Q: What is the target, and what binds it in these models?

A: The target is a NUDIX hydrolase from Paenibacillus, possibly one domain of it. The binder is a nanobody, numbered sequentially along its chain. The structures are computed, and every binding verdict derives from them, not from measurement.

Q: Take these as the starting sequences.

Target: MKHMLASGLVIRDGRFLMVKQNKHGRIFWNFPGGHIEQGEIPEEACIREIEEETGYRVSIEECVSASPGKHVFIARIISGNMKLEDKLLDIAWVSESEEEKWDNKTLEILEKYKAFMDNRNEQ

Nanobody: QVQLQESGGGLVQPGGSLRLSCAASGSSISDKVMGWYRQAPGKQRELVAAISQFGSTVYADSVKGRFTISRDNAKNTVYLQMNSLKPEDTAVYYCTARRLLSPLAYWGQGTQVTVSS

Here is the predicted structure of the unmutated complex.
Amino acid sequence: MKHMLASGLVIRDGRFLMVKQNKHGRIFWNFPGGHIEQGEIPEEACIREIEEETGYRVSIEECVSASPGKHVFIARIISGNMKLEDKLLDIAWVSESEEEKWDNKTLEILEKYKAFMDNRNEQ
Amino acid sequence: QVQLQESGGGLVQPGGSLRLSCAASGSSISDKVMGWYRQAPGKQRELVAAISQFGSTVYADSVKGRFTISRDNAKNTVYLQMNSLKPEDTAVYYCTARRLLSPLAYWGQGTQVTVSS
């Protein structure tokens, strides 16, 4: 079965909430998120994963993309305090200018976000 | 307060198709998660499919590839297209509406679907 993933873009003052991961020795920054559990609505998976990974409770504001295998949402913090999940290495509010914290996957998501925001303004 | 009315149930032969509709009134479904549950005699009620206000869907494994949930917010209506029906799909089907993460849902009265020769 293909994995279904949900990730959240939490933006504050032009910066994105990101977490630092170690996956099989590869260390990289990513948006908070994870696998959608069986029977779970992708938005609910996004909310659950963000709370688990960052300590923040969020609400979903928009769906940026819903491609096969991955859903990306814009989410807003409604409560909680920053608390990094034990298995993660770091958490930060990351700007676009911190080039070392971005990779091809997160840059692709950033481009989808920008395209989404541009289309909203034209509507 | 939203009120939900299901329609489209009935008797169908195995392999056949039915389309259930759920008309909502009292408030808009545009900000709600809409769902279909079913309950067969002697069994617990189970989720069949749900669709979020953003269009995300989830299906029970037993219906994946055969059933499709959809919504038409302009008509305040949710649909369940049921194809390749099997006798084990026989149940009362209920439409539901809830806000995301809410434990409280509004429920319709149910519509009977019977798959039998």

Where is the site?

A: It spans the target's loop from Gln38 to Ile41, the following helix with Pro42, Glu43, Glu44 and Ile47, and nearby strands, including Arg57 to Cys63. The nanobody faces it mainly with its CDR2 and CDR3 loops.

Q: The first candidate is Ser52Phe, in CDR2, where the serine hydrogen-bonds to target Glu43. Is predicted binding increased, decreased or unchanged?

A: Decreased, with no reliable pose. Phenylalanine cannot supply that hydrogen bond, and its ring may not fit.

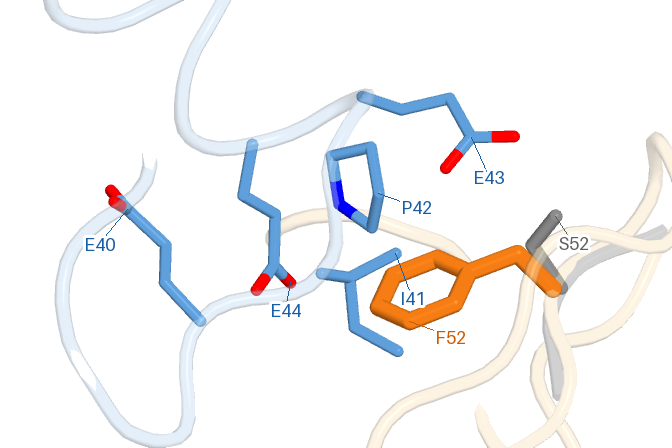
Ser52Phe is overlaid on the earlier pose near target Glu40 to Glu44, with the old side chain gray, the new orange and target residues blue. Each close-up shows one of several predicted models, with close polar atoms joined by dashes; the description keeps to bonds found in a majority of the models.

Q: Consider Ser56Ala. This CDR2 serine rests against target Pro42 and hydrogen-bonds to Glu43. Does the mutation raise, lower or preserve modelled binding?

A: It lowers it, leaving the pose uncertain. Losing the hydroxyl that bonds to Glu43 is the likely cause.

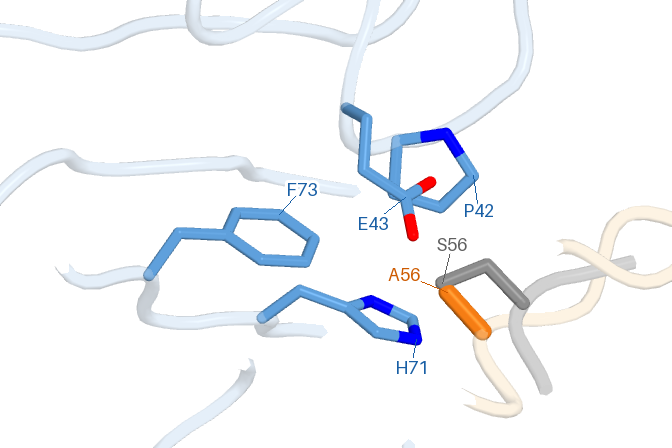
Ser56Ala is shown with target Pro42, Glu43, His71 and Phe73.

Q: Does Ser56Gln, replacing the same partner of target Pro42 and Glu43, show enhanced predicted affinity?

A: No, diminished, again without a dependable pose. Glutamine can donate hydrogen bonds, but may be too long to place one here.

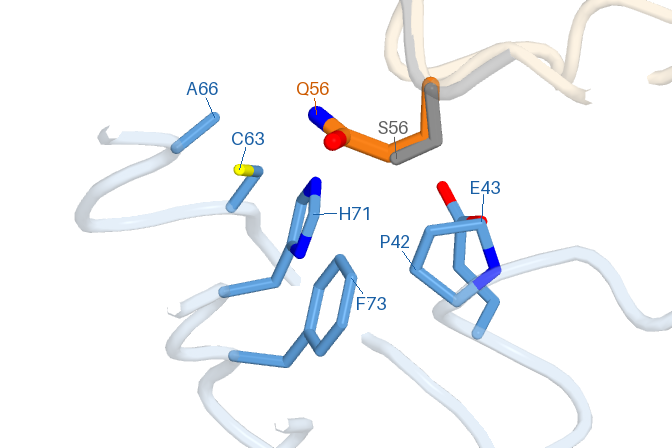
Ser56Gln is shown near target Pro42, Glu43 and Phe73.

Q: The nanobody's Val58, in CDR2, lies against target Gly39, Glu40 and Ile41. Which way does Val58Ala shift expected affinity?

A: Upward, making this the current lead. Alanine keeps only the Ile41 contact. In CDR3, Leu100 gains target Ile41, while Leu101 loses Glu44. A smaller side chain may let the nanobody settle better against the loop.

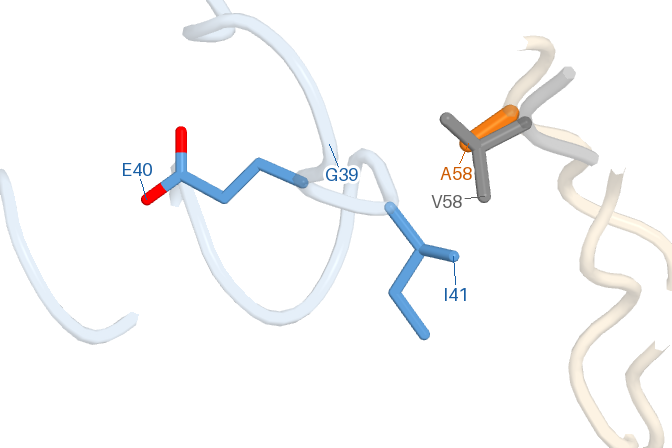
Val58Ala is shown with target Gly39, Glu40 and Ile41.

Q: Nanobody Leu100 touches target Ile41, Glu43, Ile47 and Ile60. Does Leu100Glu impair predicted binding?

A: Yes, severely, and no credible pose emerges. A negative charge probably suits neither the hydrophobic isoleucines nor the acidic Glu43.

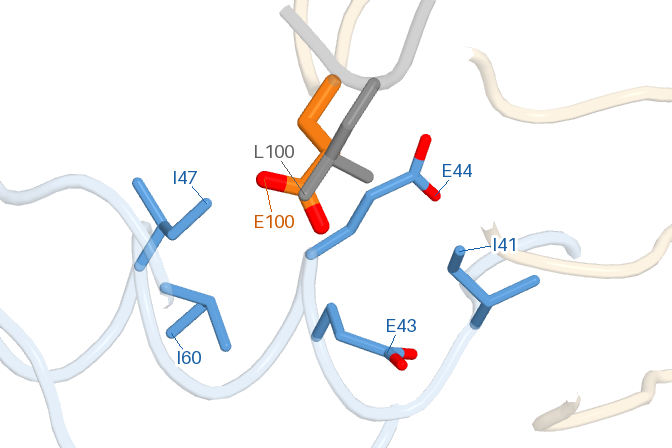
Leu100Glu is shown among target Ile41, Glu43, Ile47 and Ile60.

Q: Phe54, in CDR2, covers target Glu43, Ile60 and Glu61. How would you classify the computed effect of Phe54Val on binding?

A: Greatly decreased, with the pose unresolved. Valine is hydrophobic too, but presumably too short to span helix and strand.

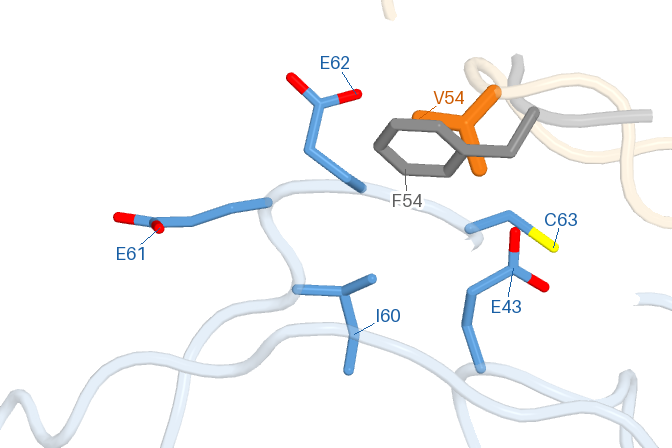
Phe54Val is shown with target Glu43 and Ile60 to Cys63.

Q: Consider Ser52His, replacing the serine bonded to target Glu43. Does it raise, lower or preserve predicted binding?

A: It roughly preserves it, and the current lead stays. The pose differs, however: histidine touches target Leu107 and hydrogen-bonds to Glu111. This is no evidence that histidine fits the original site.

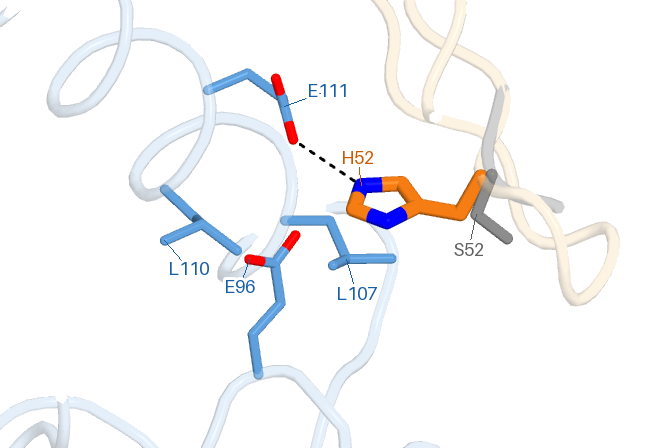
Ser52His is shown near target Leu107 and Glu111, with the old binder overlaid on the new pose.

Q: The next candidate combines Ala50Tyr, Phe54Arg, Ser56Asn and Thr57Val in CDR2. Ala50 grazes target Ile41, and Thr57 grazes Pro42. Phe54 covers Glu43, Ile60 and Glu61, while Ser56 meets Pro42 and bonds to Glu43. Is modelled affinity enhanced?

A: No, sharply diminished, without a trustworthy pose. Losing the aromatic ring at 54 could contribute, but no single mutation can be blamed.

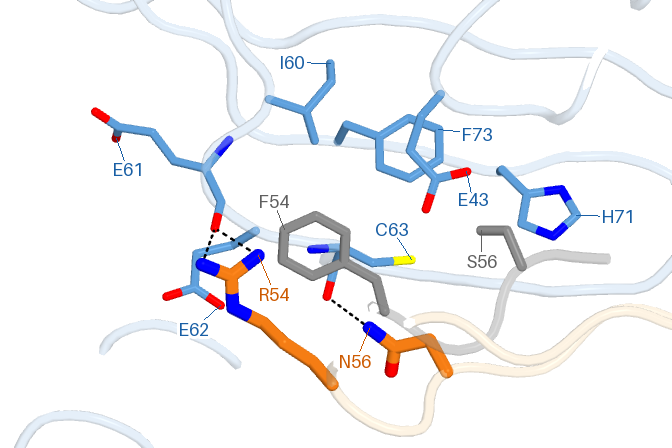
Phe54Arg and Ser56Asn are shown near target Glu43, Ile60 and Phe73.

Q: Now take Ala58Arg, Arg98Tyr, Leu100Ile and Leu101Thr together. Ala58 touches target Ile41, and Arg98, in CDR3, forms a salt bridge with Glu44. Leu100 contacts Ile41, Glu43, Ile47 and Ile60, and Leu101 brushes target Ile47 and Val58. Which way does expected affinity move?

A: Steeply downward, with no settled pose. Crowding at 58 and the loss of the salt bridge are plausible causes, though neither is isolated.

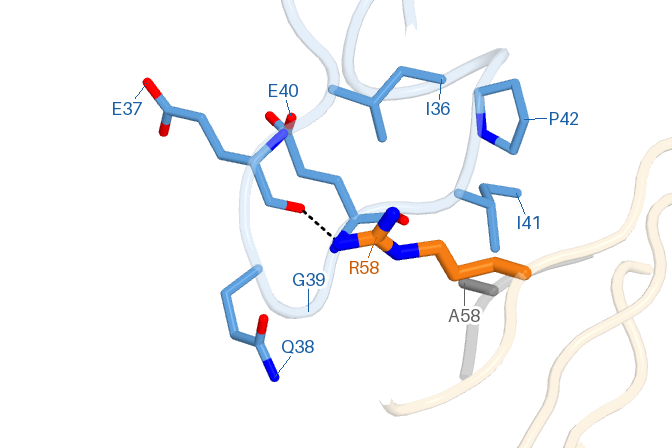
Ala58Arg is shown beside target Ile36 to Pro42.

Q: Does Ser56Asn alone, replacing the serine that meets target Pro42 and bonds to Glu43, impair predicted binding?

A: No, it improves it and becomes the current lead. Asparagine keeps both interactions and also packs against Glu43. Nanobody Asp61 gains a hydrogen bond to target Gln38 and Leu101 reaches Ser59, while Leu100 leaves Ile41. Given alanine and glutamine, this position seems to want a short hydrogen-bond donor. The earlier combination concealed this benefit.

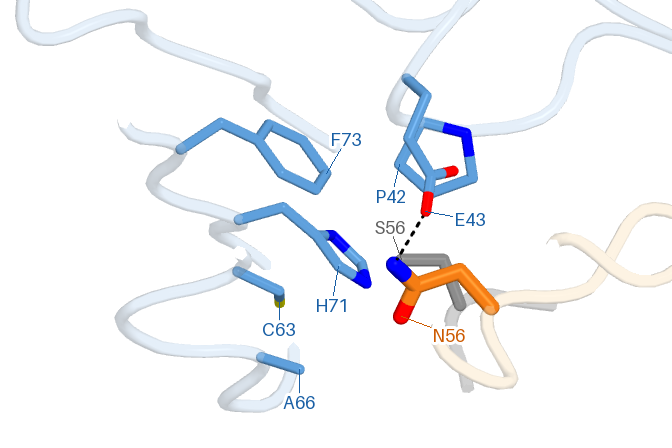
Ser56Asn is shown near target Pro42, Glu43 and Phe73.

Q: Nanobody Leu100 now sits against target Glu43, Ile47 and Ile60. Is modelled binding increased, decreased or unchanged by Leu100Phe?

A: Strongly decreased, and the pose is unreliable. Hydrophobicity alone appears insufficient, as the rigid ring may not fit where leucine does.

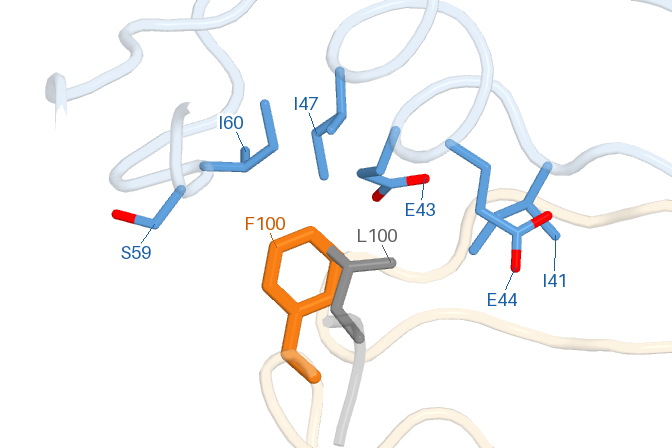
Leu100Phe is shown among target Glu43, Ile47 and Ile60.

Q: Consider Leu101Asn. The leucine contacts target Ile47 and Ser59, and its backbone hydrogen-bonds to Arg57. What happens to predicted binding?

A: It rises, so this becomes the current lead. Asparagine gives up Ile47, keeps the Ser59 and Arg57 contacts, and hydrogen-bonds to the backbone of target Val58. An exposed strand edge offers polar groups that an amide can pair with, which likely explains the gain.

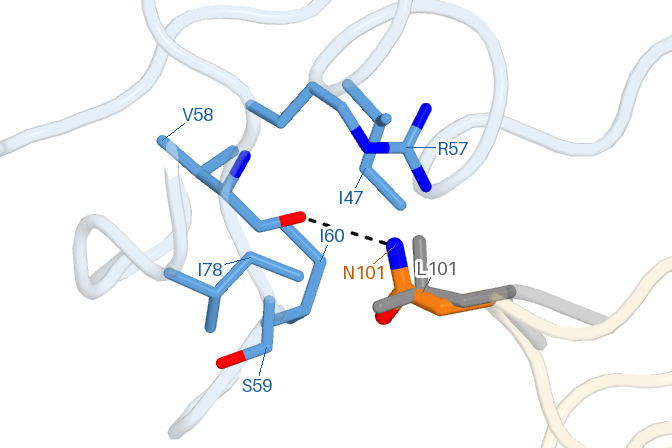
Leu101Asn is shown with target Ile47 and Arg57 to Ile60.

Q: Nanobody Phe54 now spans target Glu43 and Ile60 through Cys63. Does Phe54Leu show enhanced computed affinity?

A: No, much diminished. Leucine touches Glu43 and Phe73 but loses the Ile60 to Cys63 stretch, and nanobody Asn101 loses its bond to target Val58. As with valine, the broad aromatic face seems to be what is missing.

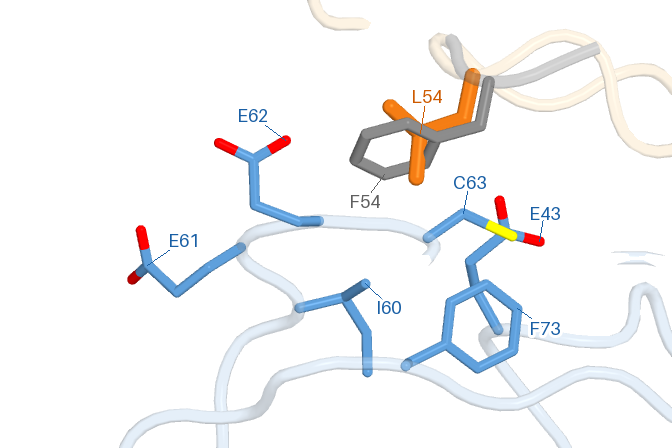
Phe54Leu is shown near target Glu43, Ile60 to Cys63 and Phe73.

Q: Another candidate combines Lys32Tyr in CDR1, Tyr59Asn in CDR2, and Leu104Glu and Ala105Lys in CDR3. Only Tyr59 has a steady contact, a backbone hydrogen bond to target Gln38. Which way does expected affinity shift?

A: Upward, and the current lead takes all four. None of the new residues steadily touches the target, though nanobody Asp61 now packs against Gln38. The contacts do not explain the gain, and no one mutation earns the credit.

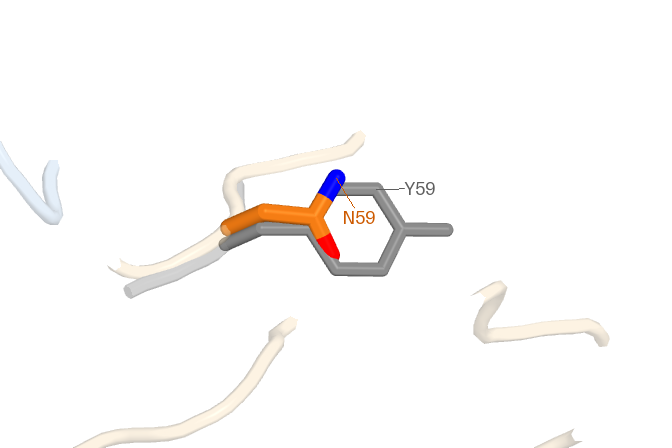
Tyr59Asn is shown with no target residue close enough to draw.

Q: Nanobody Asn59 has no lasting target contact. Does Asn59Gly impair modelled binding?

A: No, it stays about the same, and the current lead keeps asparagine. Glycine's backbone hydrogen-bonds to target Gln38, but neither that bond nor the side chain seems decisive.

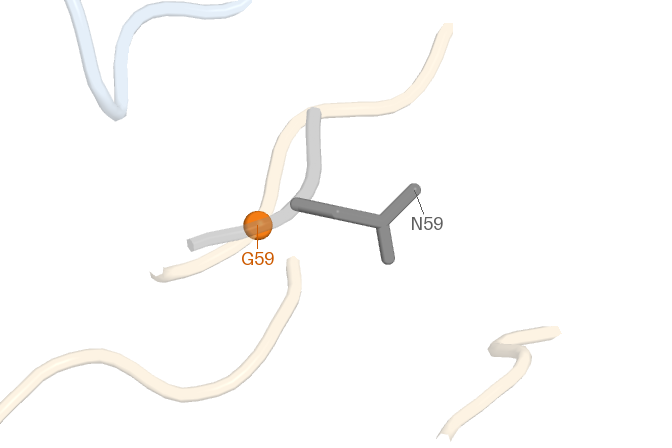
Asn59Gly is shown with no target residue near enough to draw.

Q: How would you classify the predicted effect of Leu100Ala, which shortens the side chain against target Glu43, Ile47 and Ile60?

A: Binding is greatly decreased. Alanine only just reaches Ile47. Nanobody Ser52 gains packing against Glu43, but Asn101 loses its bond to target Val58. Leaving this hydrophobic space unfilled probably loosens the neighboring contacts too.

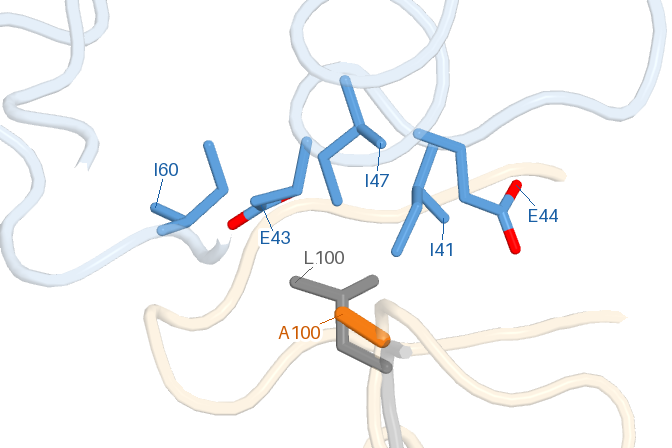
Leu100Ala is shown among target Glu43, Ile47 and Ile60.

Q: Consider Ala50Gly, Phe54Trp, Asn59His and Arg98Thr together. Ala50 grazes target Ile41, Phe54 covers Glu43, Ile60, Glu62 and Cys63, Asn59 has no steady contact, and Arg98 pairs with Glu44. Do they raise, lower or preserve computed binding?

A: They lower it. Tryptophan keeps the ring's contacts and adds Glu61, glycine still grazes Ile41, and neither histidine nor threonine holds a contact. Nanobody Ser52 gains packing against Glu43, while Asn101 loses target Ser59. The lost salt bridge is a likely cost, but tryptophan's own effect remains unknown.

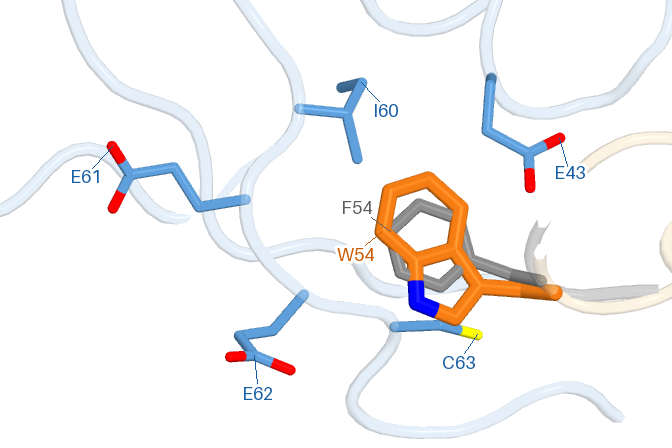
Phe54Trp is shown with target Glu43 and Ile60 to Cys63.

Q: Which design comes out best overall?

A: The one carrying Val58Ala, Ser56Asn and Leu101Asn, plus Lys32Tyr, Tyr59Asn, Leu104Glu and Ala105Lys. It is predicted to bind far better than the start, with a confidently modelled interface.

Its sequence: QVQLQESGGGLVQPGGSLRLSCAASGSSISDYVMGWYRQAPGKQRELVAAISQFGNTANADSVKGRFTISRDNAKNTVYLQMNSLKPEDTAVYYCTARRLNSPEKYWGQGTQVTVSS

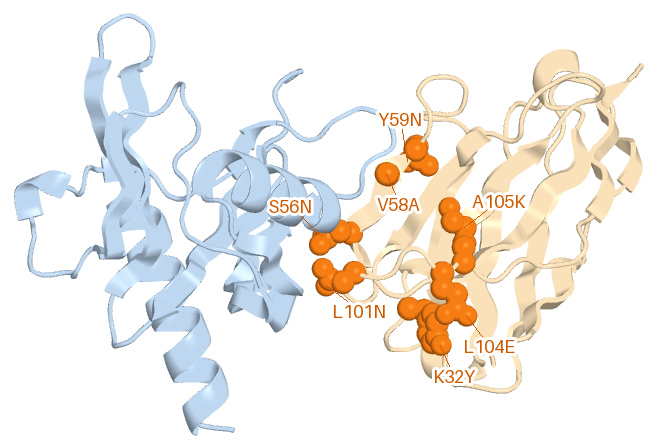
The final complex has the target in pale blue, the binder in pale orange and the changed side chains as orange spheres.

Q: What does this target want from a binder?

A: The predictions favor short hydrogen-bond donors around target Glu43, supplied by nanobody Ser52 and Asn56. They favor an aromatic ring at 54 reaching the strand from Ile60 to Cys63, and leucine at 100 against Ile47 and Ile60. Asparagine at 101 suits the backbone of target Val58, and a small residue at nanobody position 58 suits Ile41. Arg98 appears worth keeping for its salt bridge with Glu44, although it is never changed alone.

They disfavor bulk at 52, which weakens predicted binding or changes the pose, and a nonpolar or overlong side chain at 56. Also avoid smaller aliphatic residues at 54, and an acidic, aromatic or tiny residue at 100.